# Designing an antibody Fv against acyl carrier protein

Target, acyl carrier protein from Gammaproteobacteria: MSQLRVSEDSITQFVLEKLAIRTAIPLKDLTEDTLFSDIGVDSLKAVLICGYLEDEYELEIDPSLMFKHQSAKQVAKALIELMQGDGK

Starting Fv, numbered sequentially along each chain: VH: EVKLVESGGGLVKPGGSLKLSCAASGFTLNKFRMSWVRQTPEKRLEWVVSIRSKGATDYLDSVKGRFTVSRDNARNILYLQMTSLRSEDTAMYFCARLLSYPLEGTNLGNVWGAGTSVTVSS VL: DVLMTQTPLSLPVSLGDQASISCRSSQTLLDRNEKNRLDWFLQKPGQSPKLLIYKASNRYSGVPDRFSGSGSGTDFTLKISRVEAEDLGVYYCFQSLAPPQTFGGGTKLEIK

Here is the predicted structure of the unmutated complex.
């Protein structure tokens, strides 16, 4: 079996799954570009989703991540950049 | 290449002090949770302290008030200041980044130094 | 504190044998995502610990597929399908769910 790898796509899917749970919107009705503001992601839901991300990826994530970025795809890109941030 | 190099260990009497250093290369230290882990002469591994990217710290209860973790971000060095040393603190001290899995296309993940030895003896 | 109990303490084997190491925790290691915060390390003589398995069953980068991890909750197992000389050393389980983070007592894999 090949080694598991973290990718933008896998993080995007993870975020969509947690969004579906927390917004009660079926996963099939969410896309990587769905805006958080369009589906009722408030500050509580943002903090909860950050907690899931911290546990899954073993990172320290500021809740502001969910406010700086408007979609699951944007959050995933930001998280990848955080993981790669050895040059800043 | 990601690397951690500890230094500053030695022989010290009970009640004494030592300051350990851990030089990091290949990554920016303050972007990650960093930890000190020690290994006793009986080969037991014991997590000692972590410092988070934003500076918050967590200590093993038995070292609270005696040990202080800090860092010099400009030099990319992690420190462990140890005071009021006891014989039970005798161990090999490792500097570690305990991030569990690699990110695709990077050298991120689990990294340990080779350790520096601390002996607390009369 | 989460107690991590490893068995056996010593595991003598012949090269090519299968080896199995048990780790039990005093409380569940499942996190908010229902993933087990249980890792396995190997420490070879004269070296620092090296990560083998994370979150109970995922092989770390560069770890041969003869290593596998299984289990959930409080009971975990590391298996080596065909022991090679490079596998000898001390194996530790480690939980990162609850501070203080804790290691098992170790299992020494050695030639009989």
């Amino acid at each position: 079996m090949s080694q598991l790898r973290v990718s933008e796509d896998s993080i995007t899917q993870f975020v969509l799954e947690k969004l579906a749970i927390r917004t009660a919107i079926p996963l099939k009705d969410l896309t990587e570009d769905t805006l958080f503001s369009d589906i009722g992601v408030d500050s509580l839901k943002a903090v909860l989703i950050c907690g899931y991300l911290e546990d899954e990826y073993e990172l320290e994530i500021d809740p502001s991540l969910m406010f700086k970025h408007q979609s699951a795809k944007q959050v995933a890109k930001a998280l990848i950049e955080l993981m790669q941030g050895d040059g800043k | 290449e990601v690397k951690l190099v500890e230094s500053g260990g030695g022989l010290v009497k009970p009640g004494g002090s030592l300051k350990l250093s851990c030089a990091a290369s290949g990554f920016t230290l303050n972007k990650f949770r960093m930890s000190w882990v020690r290994q006793t002469p009986e080969k037991r591994l014991e997590w000692v302290v972590s410092i988070r990217s934003k500076g918050a710290t967590d200590y093993l209860d038995s070292v609270k008030g005696r040990f202080t973790v800090s860092r010099d971000n400009a030099r990319n060095i992690l420190y462990l200041q140890m005071t009021s040393l006891r014989s039970e603190d005798t161990a090999m001290y490792f500097c570690a980044r305990l991030l569990s899995y690699p990110l695709e296309g990077t050298n991120l993940g689990n990294v340990w130094g080779a350790g520096t030895s601390v002996t607390v003896s009369s | 504190d989460v107690l991590m109990t490893q068995t056996p303490l010593s595991l003598p084997v012949s090269l090519g044998d299968q080896a199995s190491i048990s780790c039990r925790s005093s409380q569940t290691l499942l996190d908010r995502n229902e993933k087990n915060r249980l890792d396995w390390f190997l420490q070879k003589p004269g070296q620092s610990p090296k990560l083998l398995i994370y979150k109970a069953s995922n092989r770390y980068s560069g770890v041969p597929d003869r290593f596998s991890g299984s289990g959930s909750g409080t009971d975990f197992t590391l298996k080596i399908s065909r022991v090679e000389a490079e596998d000898l050393g001390v194996y530790y389980c480690f939980q990162s769910l609850a501070p203080p983070q804790t290691f098992g007592g170790g299992t020494k894999l050695e030639i009989k």

Every structure and outcome here is a computer prediction, not a laboratory measurement.

## 1. VH Tyr101Phe / VL Asp31Asn

VH Tyr101, in CDR-H3, packs against target Val6 and Tyr57 and hydrogen-bonds to the Glu56 backbone, while VL Asp31 sits near the like-charged target Asp55. What happens without the hydroxyl and the charge?

The pair is predicted to be harmless, and the starting design remains the parent. Phe101 loses the hydrogen bond but adds packing against target Glu58 and Met83, and Asn31 only grazes Asp55. Gains and losses may cancel.

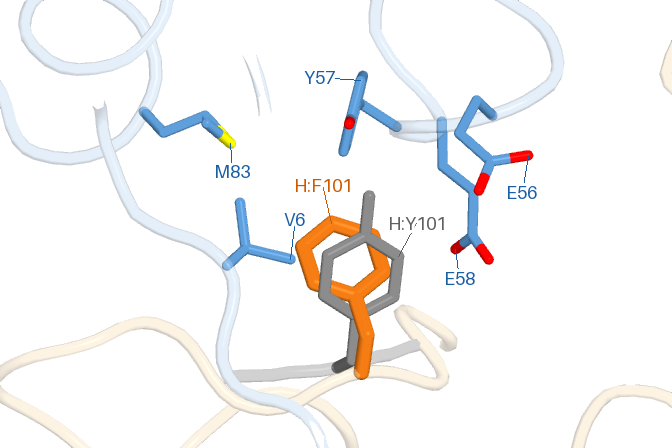
VH Tyr101Phe near target Val6, Glu56, Tyr57, Glu58 and Met83, with the old side chain gray, the new one orange and the target blue. In every panel, a dashed line is a polar contact in that particular model; a bond that most other predictions lack is treated as absent in the text.

## 2. VH Gly26Tyr / VH Leu108Tyr

VH Gly26 has no lasting contact with the target, and VH Leu108 rests on target Met83. How do two tyrosines fare?

The mutant scores level with the parent and is set aside. Tyr26 finds no steady partner, and Tyr108 simply takes over the Met83 contact.

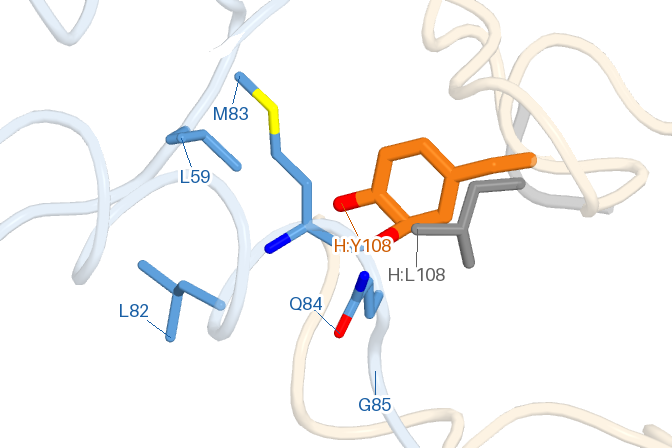
VH Leu108Tyr with target Leu59, Leu82, Met83 and Gln84.

## 3. VL Ser61Gly

VL Ser61, in CDR-L2, just brushes target Gln3. Does its side chain matter?

Removing it is predicted to be harmless, and the parent stays. Gly61 makes no steady contact, but there was probably little to lose.

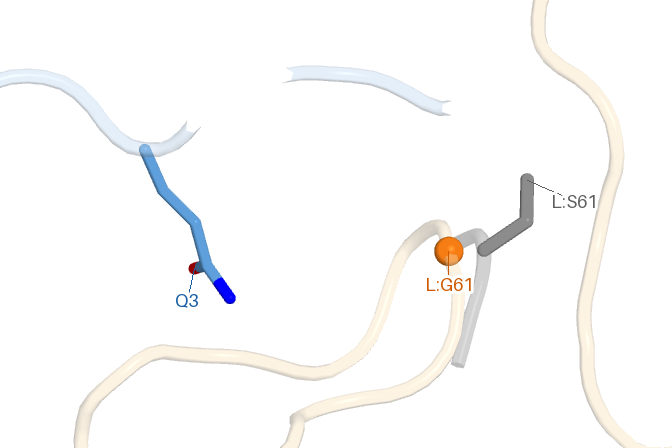
VL Ser61Gly beside target Gln3.

## 4. VH Tyr101Phe / VH Pro102Glu

VH Pro102 lies next to Tyr101 and makes only glancing contact with target Arg5 and Val6. What if glutamate replaces it alongside the phenylalanine mutation?

This mutant is superior by the score and becomes the parent. Phe101 again packs against target Val6, Tyr57, Glu58 and Met83. Glu102 leans on Arg5 and forms a backbone-to-backbone hydrogen bond with Val6. Unlike proline, glutamate has a backbone NH to donate, which may help, although neither mutation is tested alone.

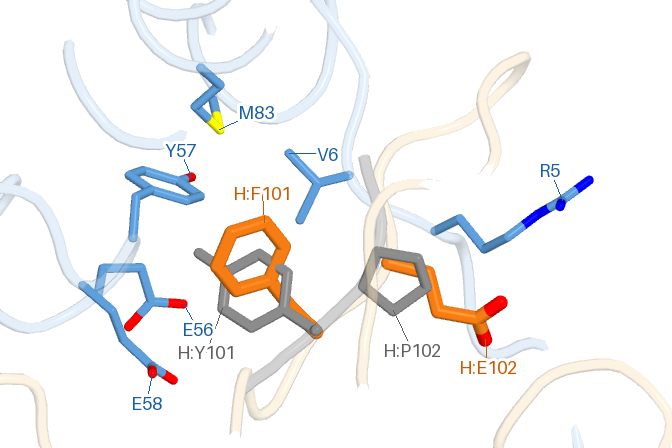
VH Tyr101Phe / VH Pro102Glu with target Arg5, Val6, Tyr57, Glu58 and Met83.

## 5. VH Lys31Arg / VL Lys35Arg

VH Lys31 touches target Gly85, and VL Lys35 forms a salt bridge with target Glu56. Does the kind of positive side chain make a difference?

The two arginines are predicted to be helpful, and both are carried forward. They keep the same partners, so the contacts do not explain the gain or show which mutation supplies it.

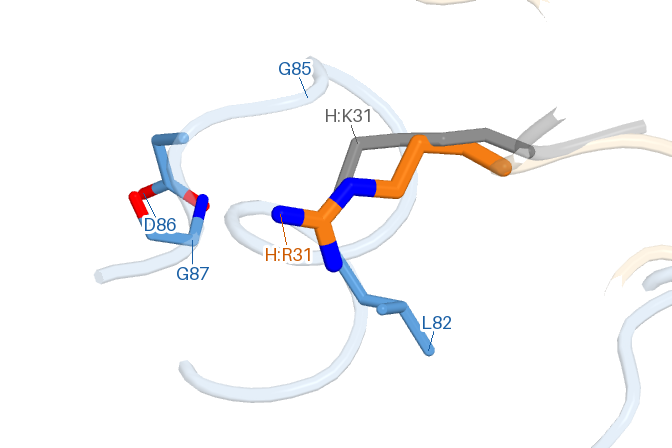
VH Lys31Arg near target Leu82, Gly85 and Asp86.

## 6. VL Arg32Asn

VL Arg32, in CDR-L1, lies against target Gly51, Tyr52 and Asp55, hydrogen-bonding to the Gly51 backbone and forming a salt bridge with Asp55. What does a short, neutral side chain do here?

The mutation is predicted to be harmless, though it is not kept. Asn32 only skims Tyr52 and Asp55. Exposed salt bridges compete with water, so this one may be worth less than it looks.

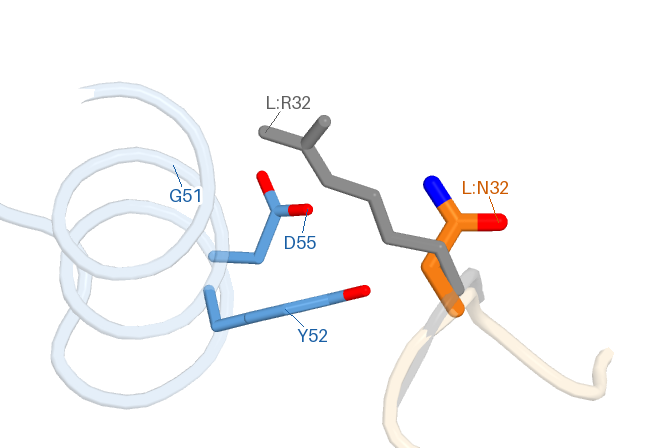
VL Arg32Asn facing target Gly51, Tyr52 and Asp55.

## 7. VL Tyr54Leu / VL Ser57Thr

Framework residue VL Tyr54 hydrogen-bonds to the backbone of target Leu4, while VL Ser57 has no consistent contact. How does a more hydrophobic pair compare?

The score is essentially unchanged, so the parent stands. Leu54 now packs against target Leu4, as do VL Lys55 and Asn58, and Thr57 grazes target Ser2. The packing may offset the lost hydrogen bond.

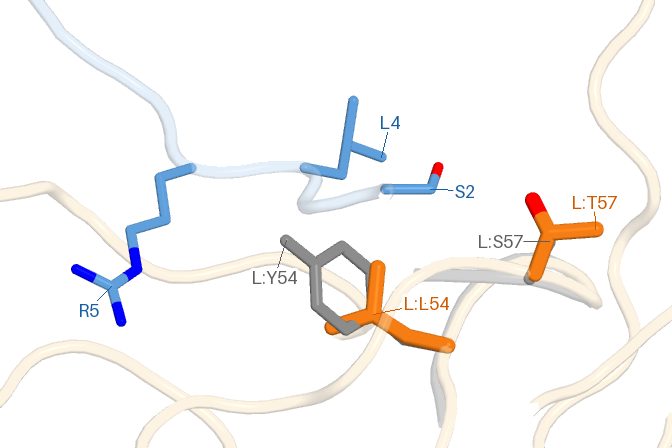
VL Tyr54Leu / VL Ser57Thr near target Ser2, Leu4 and Arg5.

## 8. VH Phe101Lys / VL Arg32Ala

VH Phe101 sits among target Val6, Tyr57, Glu58 and Met83, and VL Arg32 pairs with target Asp55. What follows from adding a charge at the first site and removing one at the second?

The mutant is far inferior by the score and is dropped. Lys101 gains a salt bridge with target Glu56 but loses Glu58 and Met83, while Ala32 hardly reaches the target. The bridge from VH Arg33 to Glu58 also disappears. Since asparagine is tolerated at VL 32, losing the aromatic ring is the likelier cause, though it is not isolated.

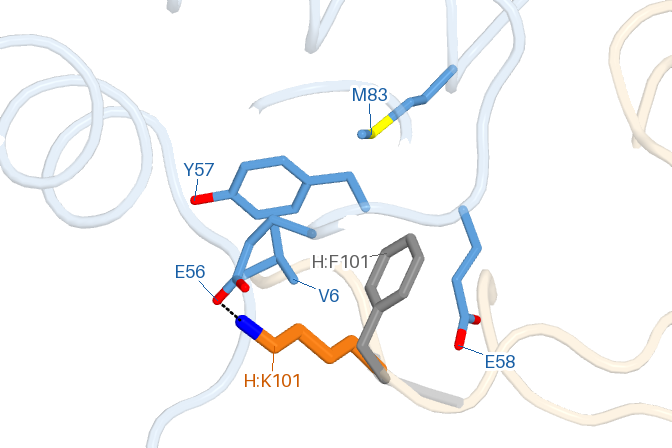
VH Phe101Lys with target Val6, Glu56, Tyr57, Glu58 and Met83.

## 9. VH Arg52Met

VH Arg52, in CDR-H2, packs against target Glu60. What is its charge worth?

Apparently little: methionine is predicted to be harmless, and the parent is retained. Met52 makes only slight contact with Glu60, suggesting that this packing is dispensable.

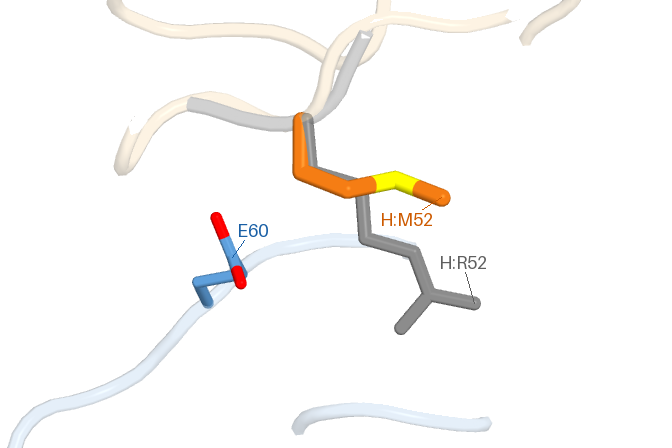
VH Arg52Met beside target Glu60.

## 10. VH Leu103Val / VL Asn33Ile

VH Leu103 contacts target Val6, Ile80, Met83 and Gln84. VL Asn33 rests on target Phe14 and Tyr52 and hydrogen-bonds to Lys18 and the Tyr52 backbone. How do two beta-branched replacements perform?

Together they are predicted to be very harmful and are discarded. The model cannot place the binder with confidence, so new contacts cannot be read. Valine has less reach than leucine, and isoleucine cannot make asparagine's side-chain hydrogen bonds. Either could be responsible.

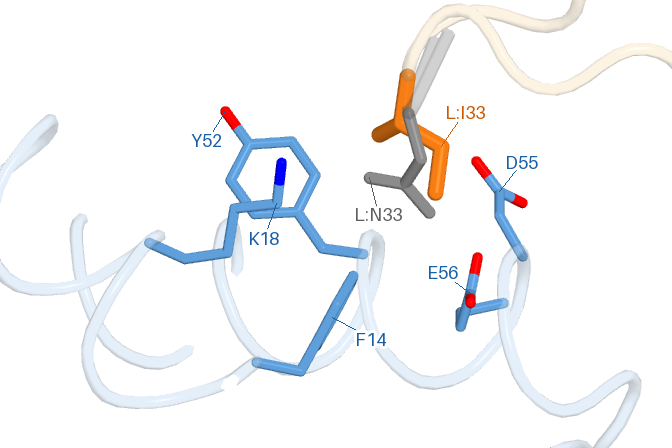
VL Asn33Ile with target Phe14, Lys18 and Tyr52.

## 11. VH Leu108Met

VH Leu108, in CDR-H3, packs against target Met83. What about a flexible, unbranched side chain?

The mutation is predicted to be harmful, and leucine stays. Met108 only brushes target Met83 and Gln84, so looser packing is a plausible cause.

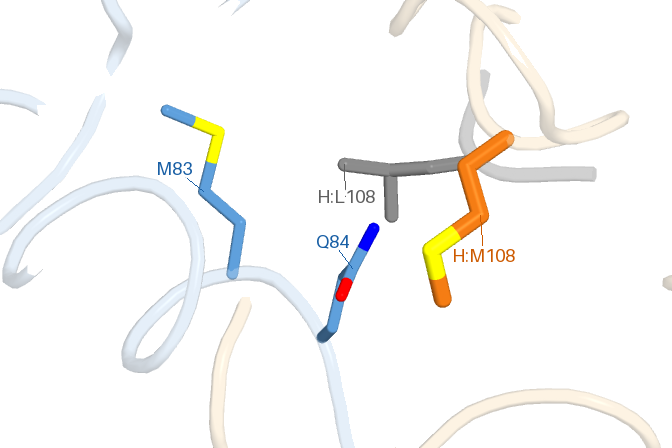
VH Leu108Met near target Met83 and Gln84.

## 12. VH Leu108Val

And if the same leucine, resting on target Met83, becomes a shorter valine?

By the score this mutant is superior, making it the new parent. Val108 keeps the Met83 contact, as tyrosine does and methionine does not. Elsewhere, VH Leu103 trades target Met83 for Ser7, VL Arg35 reaches target Leu4, and the VL Ser57 backbone bonds to target Gln3, while VH Glu102 loses its bond to Val6. The benefit may come from this resettling.

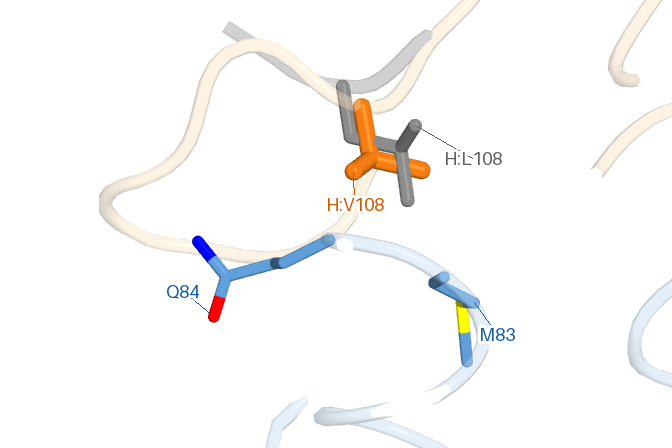
VH Leu108Val near target Met83 and Gln84.

## 13. VH Lys54Arg

VH Lys54 packs against target Glu60 and hydrogen-bonds to it through its own backbone. Does arginine change anything?

The swap is predicted to be harmless but no improvement, so it is left out. Arg54 keeps both contacts and adds a salt bridge with target Asp62. The VL Ser57 bond to target Gln3 is lost, perhaps offsetting it.

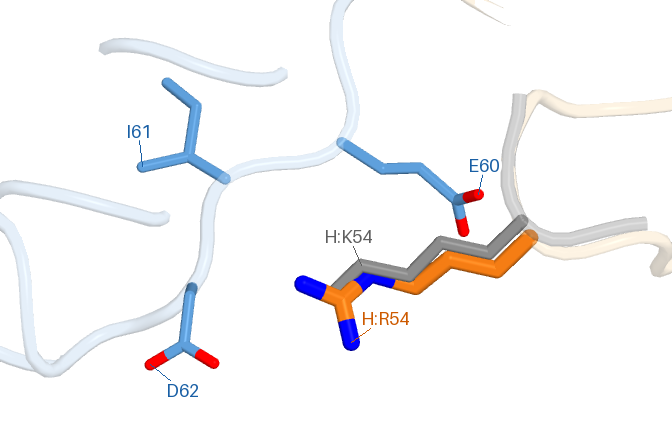
VH Lys54Arg with target Glu60, Ile61 and Asp62.

## 14. VH Leu99Pro / VL Arg35Lys

VH Leu99 lies against target Glu58, while VL Arg35 contacts target Leu4 and forms a salt bridge with Glu56. What do proline and a return to lysine bring?

The result is greatly inferior by the score, and neither mutation is kept. Pro99 scarcely meets Glu58, and VH Arg33 loses its salt bridge to that residue. Lys35 keeps the Glu56 bridge but gives up its packing. Proline may distort CDR-H3, though the two effects cannot be separated.

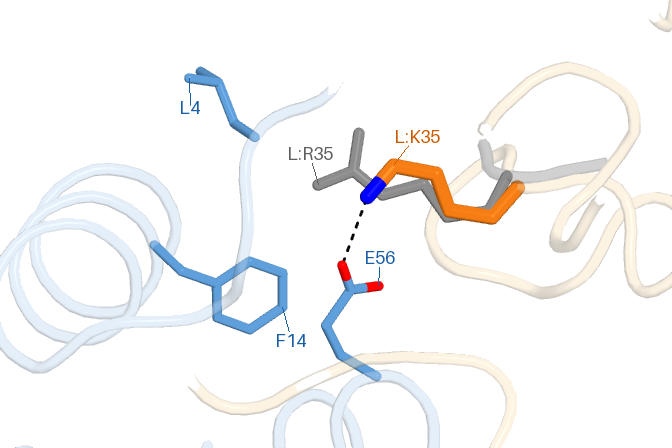
VL Arg35Lys with target Leu4, Phe14 and Glu56.

## 15. VH Ser100Thr

The backbone of VH Ser100 hydrogen-bonds to target Glu58. What does an added methyl group do?

It is predicted to be harmful, so serine remains. Thr100 keeps the backbone bond and adds a side-chain bond to Glu58. However, VH Leu103 returns from target Ser7 to Met83, and the VL Ser57 bond to Gln3 goes. The branch may undo part of the resettling seen with Val108.

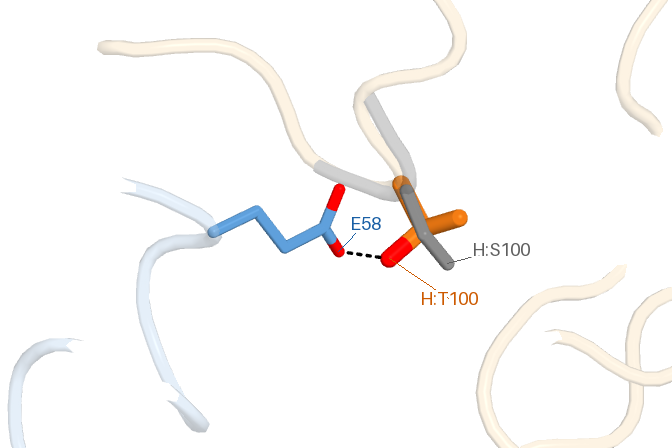
VH Ser100Thr beside target Glu58.

## What this target wants

The best design is mutant 12, carrying VH Lys31Arg / Tyr101Phe / Pro102Glu / Leu108Val and VL Lys35Arg. It is far superior to the start by the score, and its interface is predicted with confidence.

Final Fv: VH: EVKLVESGGGLVKPGGSLKLSCAASGFTLNRFRMSWVRQTPEKRLEWVVSIRSKGATDYLDSVKGRFTVSRDNARNILYLQMTSLRSEDTAMYFCARLLSFELEGTNVGNVWGAGTSVTVSS VL: DVLMTQTPLSLPVSLGDQASISCRSSQTLLDRNERNRLDWFLQKPGQSPKLLIYKASNRYSGVPDRFSGSGSGTDFTLKISRVEAEDLGVYYCFQSLAPPQTFGGGTKLEIK

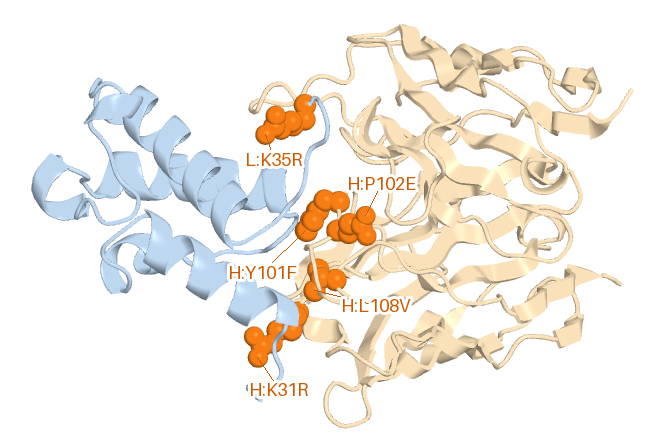
The final complex, with the target pale blue, the binder pale orange and side chains that differ from the start as orange spheres.

The predictions favor hydrophobic CDR-H3 side chains over target Val6, Tyr57, Ile80 and Met83: an aromatic ring at VH 101, leucine at VH 103 and valine at VH 108. Glutamate at VH 102 accompanies a gain, although VH Glu104 makes the final backbone bond to Val6.

At the acidic target residues Glu56 and Glu58, the favored design places VL Arg35, VL Arg37 and VH Arg33, with VH Leu99 and a small Ser100 alongside. VL Asn33 supplies polar contacts to target Lys18 and Tyr52. The charges at VL 32 and VH 52 appear optional.

The predictions disfavor methionine at VH 108 and threonine at VH 100. VH Lys101, VH Pro99, VH Val103 and VL Ile33 also call for caution, though each is tested only in a pair. An extra salt bridge or hydrogen bond does not ensure a better prediction, and all three large losses involve changing a hydrophobic CDR-H3 contact.